Side-chain swaps in a nanobody designed against a stress-response A/B barrel protein

The target was a stress-response A/B barrel domain-containing protein from Mesangiospermae.

Target sequence: MEEGEVKHIVLAKFKESVSEEEIQESIKQYANLVNLVPSMKAFSWGKDLSKENMQQGFTHVFESTFESTQGVAEYVSHPSHVEYATLLLSQLDNVIVVDYKPTPVRL

Starting nanobody (numbered sequentially, not by an antibody scheme): EVQLVESGGGLVQPGRSLTLSCAASGFDFENFLMGWYRQAPGKQRELVAAISETFTYYADSVKGRFTISRDNAKNSIYLQMNSLRPEDTALYYCAAINLRTFIKYWGQGTQVTVSS

This is the structural model for those sequences.
């Protein structure tokens, strides 16, 4: 059986001491993992736009795409990811990580 | 069950050294990022140093003065703190961090106070 793509989602709250300039540099390093880690196929990010204050303090969403769960496992242990994850951990107050395979919906 | 026990804190004069130790149990030590965080009064915890099998990290504020090391046979990490300054005064926590989920496990902390 063929396995579909896996989305690796990181919800992040940066520390108040981390400037916007530092956040943008961190995001560039995150994006560059696509070039350094073979199993990482795509990356995108965004800031929370909600007005209802239901984001529970999270301000940023990061999305990475892998071809399989094995691809995620290879990414997690990859030295470039370990190095970047350590930087990111130094910058965050809080984080949630979710992996899922998109299920198409036909209506 | 994850357990982390710190020791080695104390009161020291500026310019002196301390070694912190953290004994870990209840997980596969070799598959986590191990680290030292510190928290000064009224401030958030900050990552000071971290170590895995292949990688070490130091915050800019301690680089060149602090050295993290690990002993897999004893399931322990150490923080050698040289040339201590008053701004290093904080509660120091050992942490074990799952690199997939970023879930952190904490010790109880050990106080380091640097003052004349």
């Amino acid at each position: 059986m063929e396995e579909g793509e896996v989305k690796h989602i990181v919800l992040a709250k940066f520390k108040e001491s981390v400037s916007e300039e530092e956040i943008q540099e961190s995001i560039k390093q995150y994006a560059n993992l696509v070039n350094l880690v073979p199993s990482m196929k795509a990356f995108s990010w965004g800031k929370d736009l909600s007005k209802e204050n239901m984001q529970q303090g999270f301000t940023h969403v990061f999305e990475s795409t892998f071809e399989s769960t094995q691809g995620v496992a290879e990414y997690v242990s990859h030295p470039s990811h370990v190095e970047y994850a350590t930087l990111l951990l130094s910058q965050l107050d809080n984080v949630i990580v979710v992996d899922y395979k998109p299920t198409p919906v036909r209506l | 069950e994850v357990q982390l026990v710190e020791s080695g804190g104390g009161l020291v004069q500026p310019g002196r050294s301390l070694t912190l130790s953290c004994a870990a149990s209840g997980f596969d030590f070799e598959n986590f990022l191990m680290g030292w965080y510190r928290q000064a009064p009224g401030k958030q915890r900050e990552l000071v140093a971290a170590i895995s099998e292949t990688f070490t990290y130091y915050a800019d504020s301690v680089k060149g003065r602090f050295t993290i090391s690990r002993d897999n046979a004893k399931n322990s990490i150490y923080l050698q703190m040289n040339s201590l300054r008053p701004e290093d005064t904080a509660l120091y926590y050992c942490a074990a961090i799952n690199l997939r989920t970023f879930i952190k496990y904490w010790g109880q902390g050990t106080q380091v106070t640097v003052s004349s």

All structures and effects described here came from computational predictions of the complex, and none was measured.

The first mutant, L33->K/F55->P/I97->T/R100->K, gave a large predicted loss against the starting design, which remained the template. Originally, binder L33 in CDR1 lay against target T86, F55 in CDR2 covered target V82, E83 and T86, and I97 in CDR3 met target L89. Binder R100, also in CDR3, rested on target V76 and formed a salt bridge with target D99. The mutant could not be placed reliably, perhaps because so much nonpolar surface facing the target's helices was removed at once.

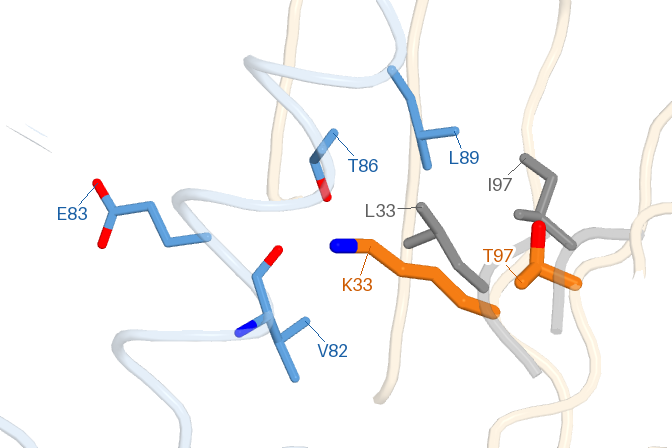
L33->K/I97->T overlaid on the template's pose near target V82, E83, T86 and L89, with old side chains in gray, new ones in orange and target residues in blue. The close-ups each come from a single predicted structure, whose polar contacts are dashed; the text counts only contacts that most of the models share.

With S52->F in CDR2, the modelled interaction became much stronger. Serine had only grazed target V82, whereas phenylalanine packed against it. An aromatic ring offers a valine far more nonpolar surface than a small hydroxyl side chain does, and better burial of this helical residue probably accounted for the gain. This mutant became the template.

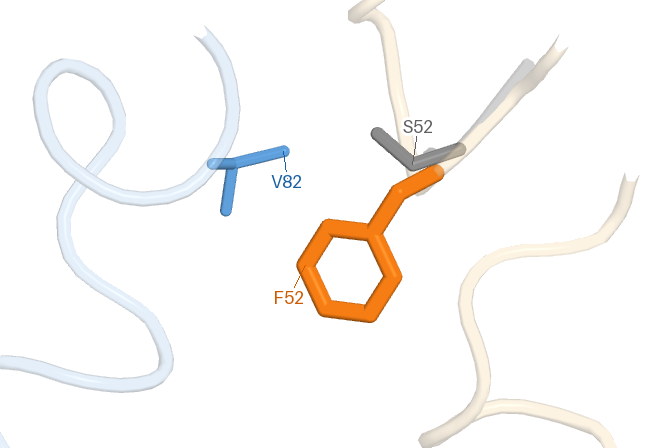
S52->F beside target V82.

The pair F55->H/T101->M was computed to be highly unfavorable. In the template, binder F55 spanned target V82, E83 and T86, while T101 in CDR3 just reached target V97 on a strand. No dependable pose emerged for the mutant. The more polar histidine may have covered the helix poorly, but its effect could not be separated from that of the longer methionine.

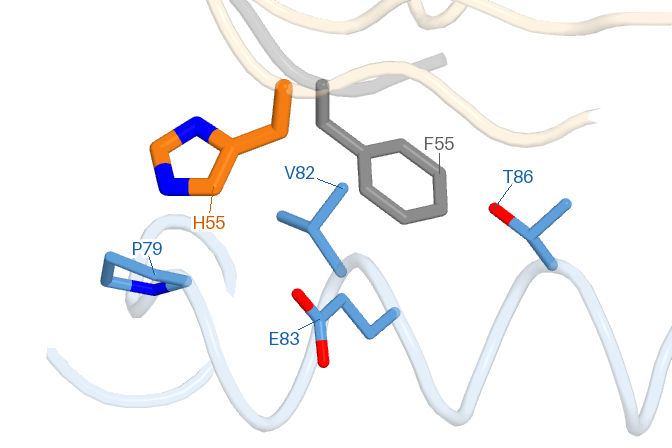
F55->H with target P79, V82, E83 and T86.

Predicted affinity fell sharply with I97->W. Tryptophan lay against target L89, just as isoleucine had, so no missing partner explained the loss. An aliphatic side chain is a natural match for leucine, and the large, rigid indole may have fitted less well at the base of CDR3.

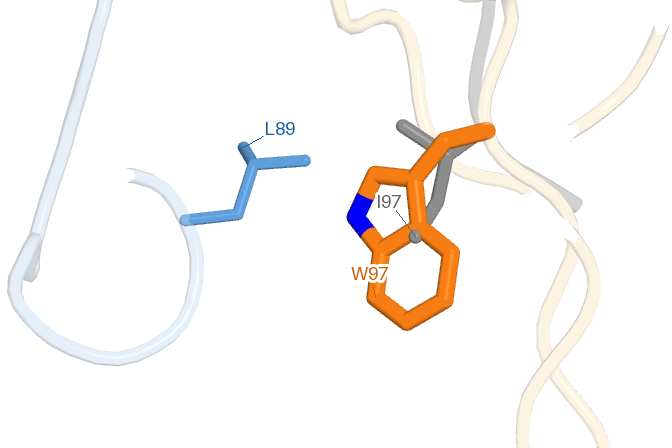
I97->W next to target L89.

T101->F was predicted to be deleterious. The ring turned threonine's glancing touch on target V97 into real packing, but the neighboring binder residue F102 lost its own contact with that valine. The new side chain thus seemed to compete with its neighbor for a surface that was already covered.

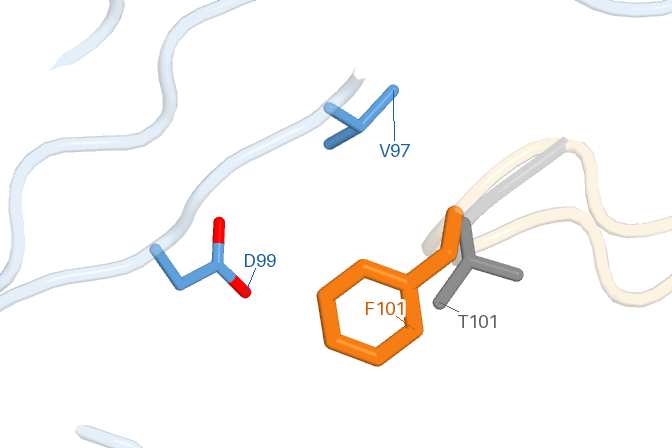
T101->F with target V97 and D99.

The double swap Y57->R/R100->K made the modelled interaction much weaker. The contacts did not show why: arginine at CDR2 position 57 still met target T86, lysine kept both the packing on target V76 and the salt bridge to target D99, and binder F52 even gained a contact with target S77. Either the flat tyrosine ring or the broad guanidinium group of R100 may have offered a fit that its replacement could not reproduce.

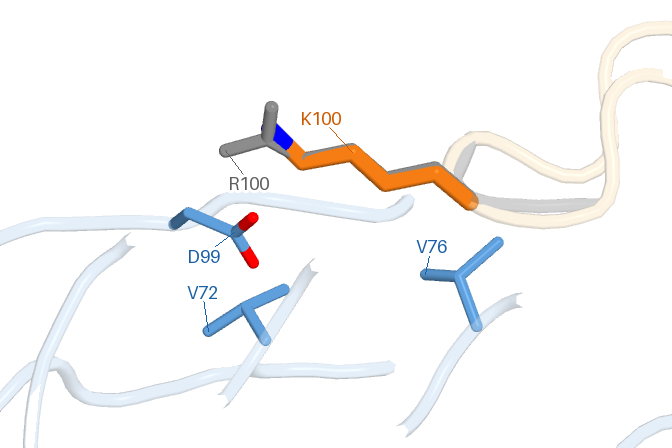
R100->K with target V72, V76 and D99.

A predicted loss followed T101->L. Threonine had brushed target V97, and leucine made no lasting contact with the target at all. Together with the phenylalanine result, this suggested that extra hydrophobic bulk did not suit binder position 101, whether or not it reached the strand.

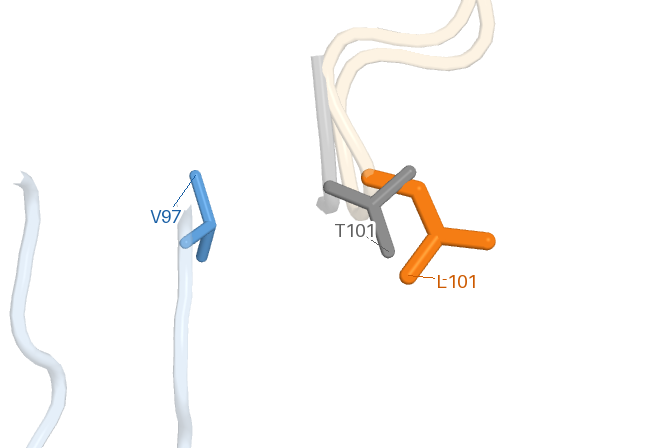
T101->L near target V97.

For F55->L/T101->N, predicted affinity dropped steeply. Leucine at binder position 55 kept the contact with target E83 but gave up V82 and T86. Asparagine, like threonine, only skimmed target V97, and binder F102 no longer packed on that residue. Reduced coverage of the helix was a plausible cause, although neither swap was tested alone.

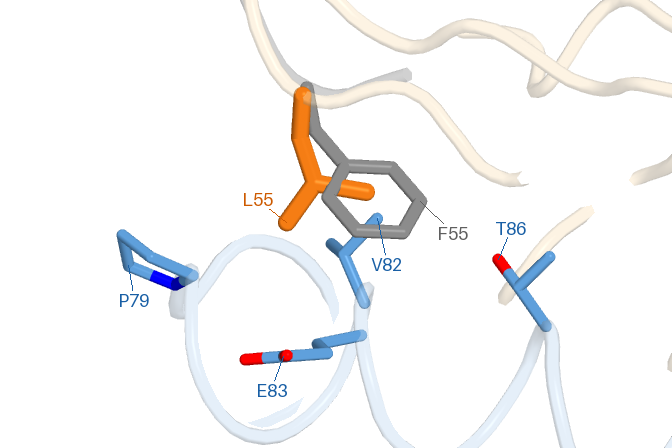
F55->L with target P79, V82, E83 and T86.

E30->T in CDR1 was predicted to be neutral. Neither glutamate nor threonine engaged the target steadily, which was consistent with the negative charge being dispensable there. The swap was not adopted, and the template still differed from the start only by S52->F.

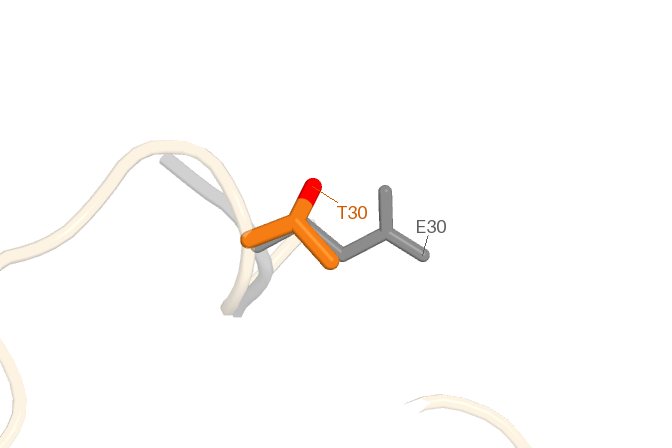
E30->T, with no target residue close enough to be drawn.

The mutant L33->K/I97->Y/R100->I/K104->L was computed to be strongly unfavorable. In the template, binder L33 lightly touched target T86 and L89, I97 packed on target L89, and K104 in CDR3 grazed the same leucine. The mutant's position on the target was uncertain. Isoleucine could not have preserved the salt bridge from binder R100 to target D99, and added charge and bulk near target L89 may also have contributed.

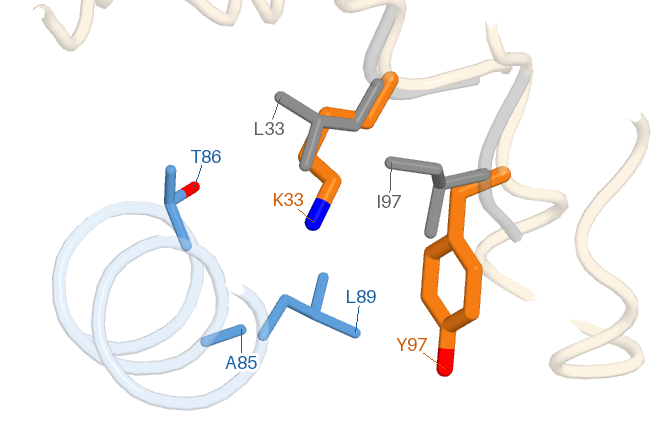
L33->K/I97->Y overlaid on the template's pose, with target A85, T86 and L89.

Combining L33->Y/F55->L/Y57->H/R100->K produced a large predicted loss. Binder L33, F55 and Y57 had all bordered target T86, so the surroundings of that residue were altered together with the salt bridge partner of target D99. The prediction did not settle on a trustworthy arrangement, and the loss could not be assigned to any one swap.

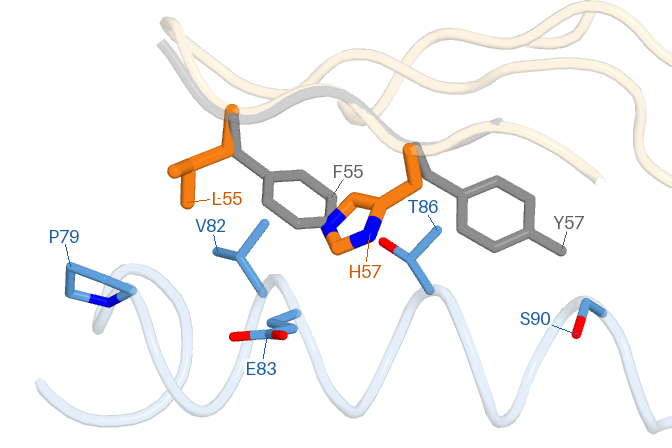
F55->L/Y57->H overlaid on the template's pose, with target P79, V82, E83, T86 and S90.

F55->M weakened the modelled interaction. Methionine held on to target V82 but lost E83 and T86. Because this swap was made alone, it gave direct support to the idea that the broad phenyl ring bridged neighboring turns of the helix better than a narrow, flexible chain, even a hydrophobic one.

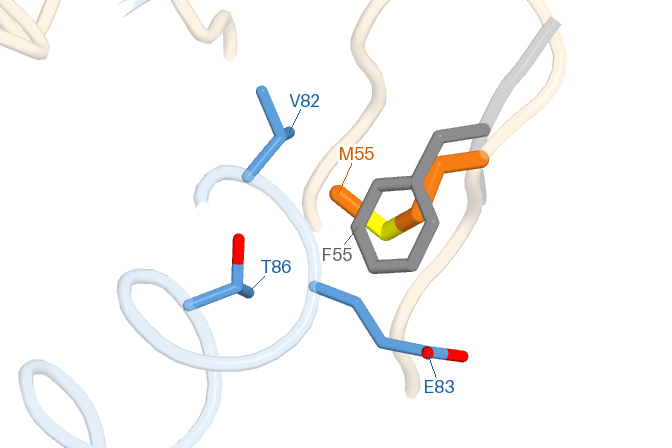
F55->M with target V82, E83 and T86.

Predicted affinity rose with Y57->W/I103->Y. Tryptophan kept tyrosine's contact with target T86 and extended along the helix to S90. Binder position 103 in CDR3 had no steady partner before or after, and binder F102 lost its packing on target V97, showing that this contact could be given up in an improved design. The larger indole was the likelier source of the gain, though an indirect effect of Y103 could not be excluded. Both swaps entered the template.

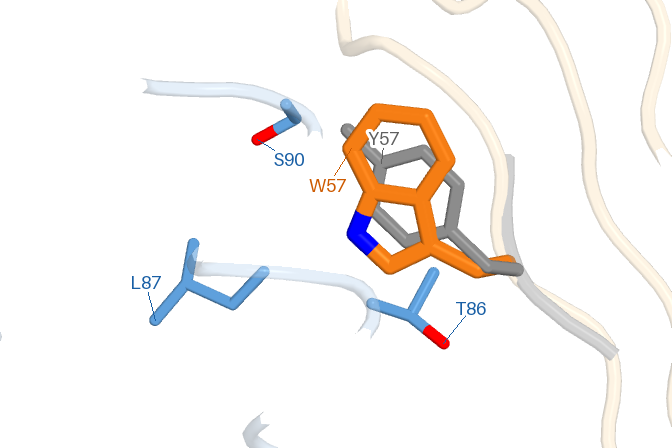
Y57->W with target T86, L87 and S90.

N31->D/F52->R/F55->L/W57->Y was predicted to be strongly deleterious. Binder position 31 in CDR1 stayed out of steady contact, arginine met target V82 as F52 had, and leucine retained target V82 and E83 but lost T86. The restored tyrosine lay against target T86 and S90 and hydrogen-bonded to the serine, while binder L33 and L99 gained packing on target T86 and V82, respectively. These contacts did little to explain so large a loss. Trading the aromatic rings around target V82 for a charged side chain and a smaller aliphatic one may have been responsible.

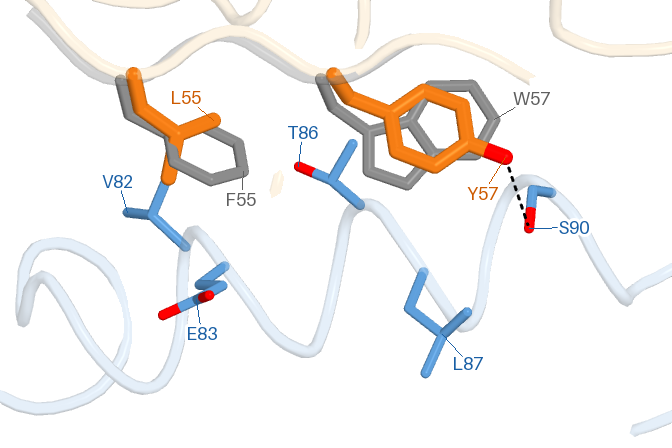
F55->L/W57->Y with target V82, E83, T86, L87 and S90.

With L33->N/F55->Y/I97->Y/F102->S, the modelled interaction became far weaker. Binder F102 had sat among target A85, L88 and L89 on the helix and V95 on a strand, a hydrophobic patch that serine would be too small and polar to fill. The other swaps added polar groups near target T86 and L89. Any of these changes could have mattered, and no reliable pose was available to distinguish them.

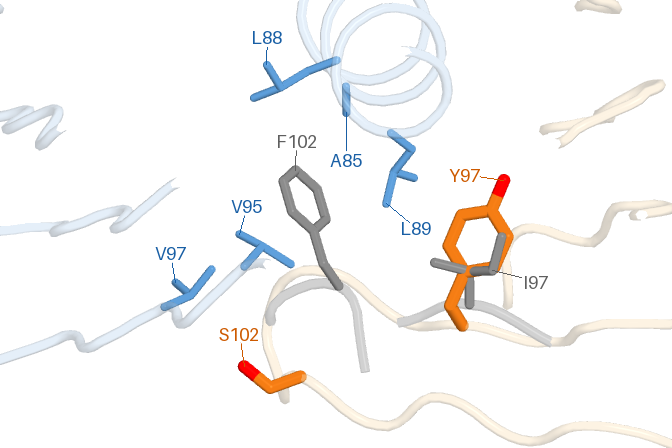
F102->S/I97->Y overlaid on the template's pose, with target A85, L88, L89, V95 and V97.

A large predicted loss accompanied L33->W/F55->T/W57->H/I97->W. The swaps shrank the CDR2 side chains that had covered target V82, E83, T86 and S90, and enlarged those near target L89. The resulting complex was too uncertain for its contacts to be read. I97->W had been very unfavorable alone in an earlier template and probably contributed here.

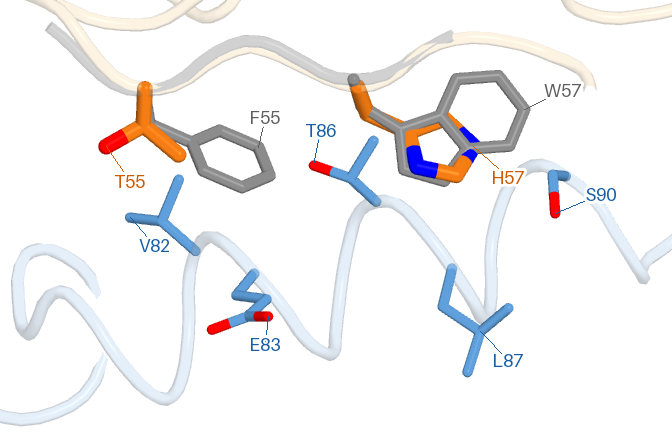
F55->T/W57->H overlaid on the template's pose, with target V82, E83, T86, L87 and S90.

The mutant E30->T/N31->D/T101->S/F102->Y was computed to be favorable. Tyrosine at binder position 102 kept target A85, L89 and V95, lost L88, regained V97 and formed a hydrogen bond to target H81. Binder L33 and L99 also gained packing on target T86 and V82, respectively. Serine only grazed target V97, as threonine had, and binder positions 30 and 31 still had no steady partners. A ring that preserved nonpolar packing while offering a hydroxyl to histidine was the most evident explanation, but F102->Y was not tested alone. All four swaps were carried into the template.

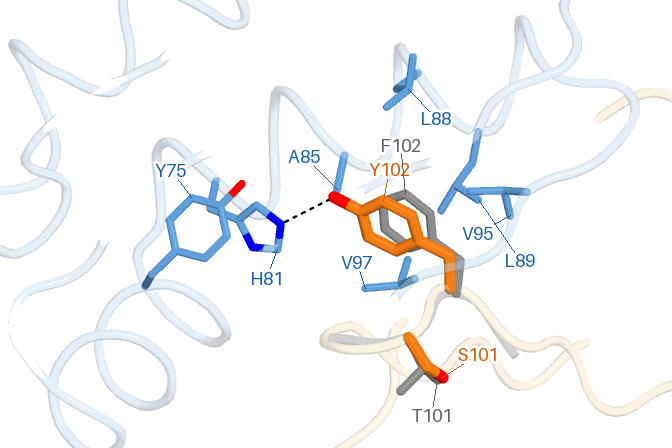
F102->Y/T101->S with target Y75, H81, A85, L88, L89, V95 and V97.

Predicted affinity fell greatly with F55->Y/L99->I/R100->Y/S101->G, and the template was retained. Binder L99 in CDR3 had rested on target H81 and V82, and R100 had linked target V76 and D99. The mutant could not be positioned with confidence. Tyrosine could not replace the salt bridge, and a new hydroxyl at binder position 55, altered branching at 99 or a more flexible backbone at 101 may have added to the loss.

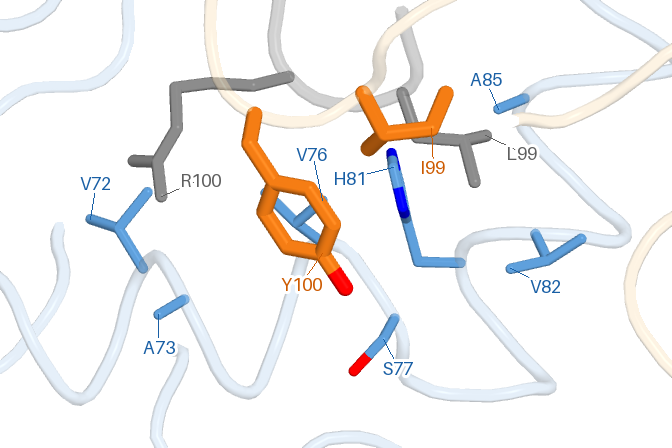
R100->Y/L99->I overlaid on the template's pose, with target V72, A73, V76, S77, H81, V82 and A85.

The best design overall carried E30->T/N31->D/S52->F/Y57->W/T101->S/F102->Y/I103->Y. It showed a large predicted gain over the starting nanobody, and its interface was modelled with confidence.

Final sequence: EVQLVESGGGLVQPGRSLTLSCAASGFDFTDFLMGWYRQAPGKQRELVAAIFETFTWYADSVKGRFTISRDNAKNSIYLQMNSLRPEDTALYYCAAINLRSYYKYWGQGTQVTVSS

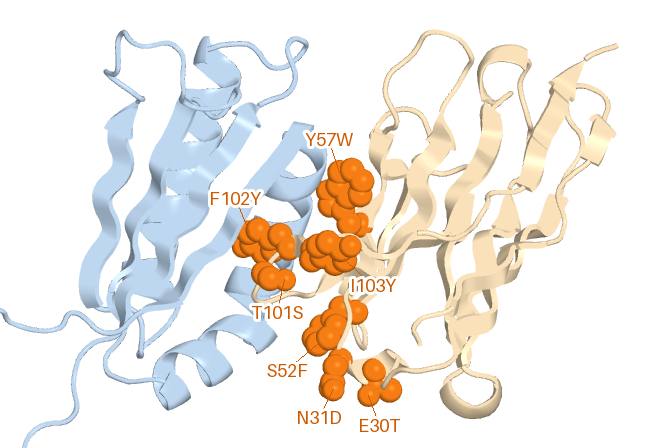
The whole final complex, with the target in pale blue, the binder in pale orange and side chains that differ from the start as orange spheres.

Taken together, the predictions favored a binder that covered the target's helical surface from V82 to S90 with aromatic CDR2 side chains. These were F52 on target V82, F55 across target V82, E83 and T86, and W57 on target T86 and S90. Single swaps supported both phenylalanines, whereas the tryptophan was introduced as part of a pair. In CDR3, the favored design placed a moderately sized aliphatic I97 on target L89, L99 on target H81 and V82, and a long, positive R100 against target V76 and D99. Binder Y102, also introduced alongside other swaps, joined the hydrophobic surfaces of helix and strand and hydrogen-bonded to target H81. Binder L33 packed on target T86, and the framework supplied L47 against target S90, a hydrogen bond from Q44 to target D93 and a backbone hydrogen bond between R45 and target K15, although these framework positions were never varied.

The predictions argued most directly against methionine at binder position 55, tryptophan at 97 and bulky hydrophobic residues at 101, where the small, polar threonine and serine were accommodated. With less certainty, because the swaps came in groups, they also disfavored charged or smaller replacements for the interface aromatics and any replacement of binder L33 or R100, even lysine for the arginine. Keeping the same target partners often failed to preserve predicted affinity, which suggested that the shape of each side chain mattered as well as its reach.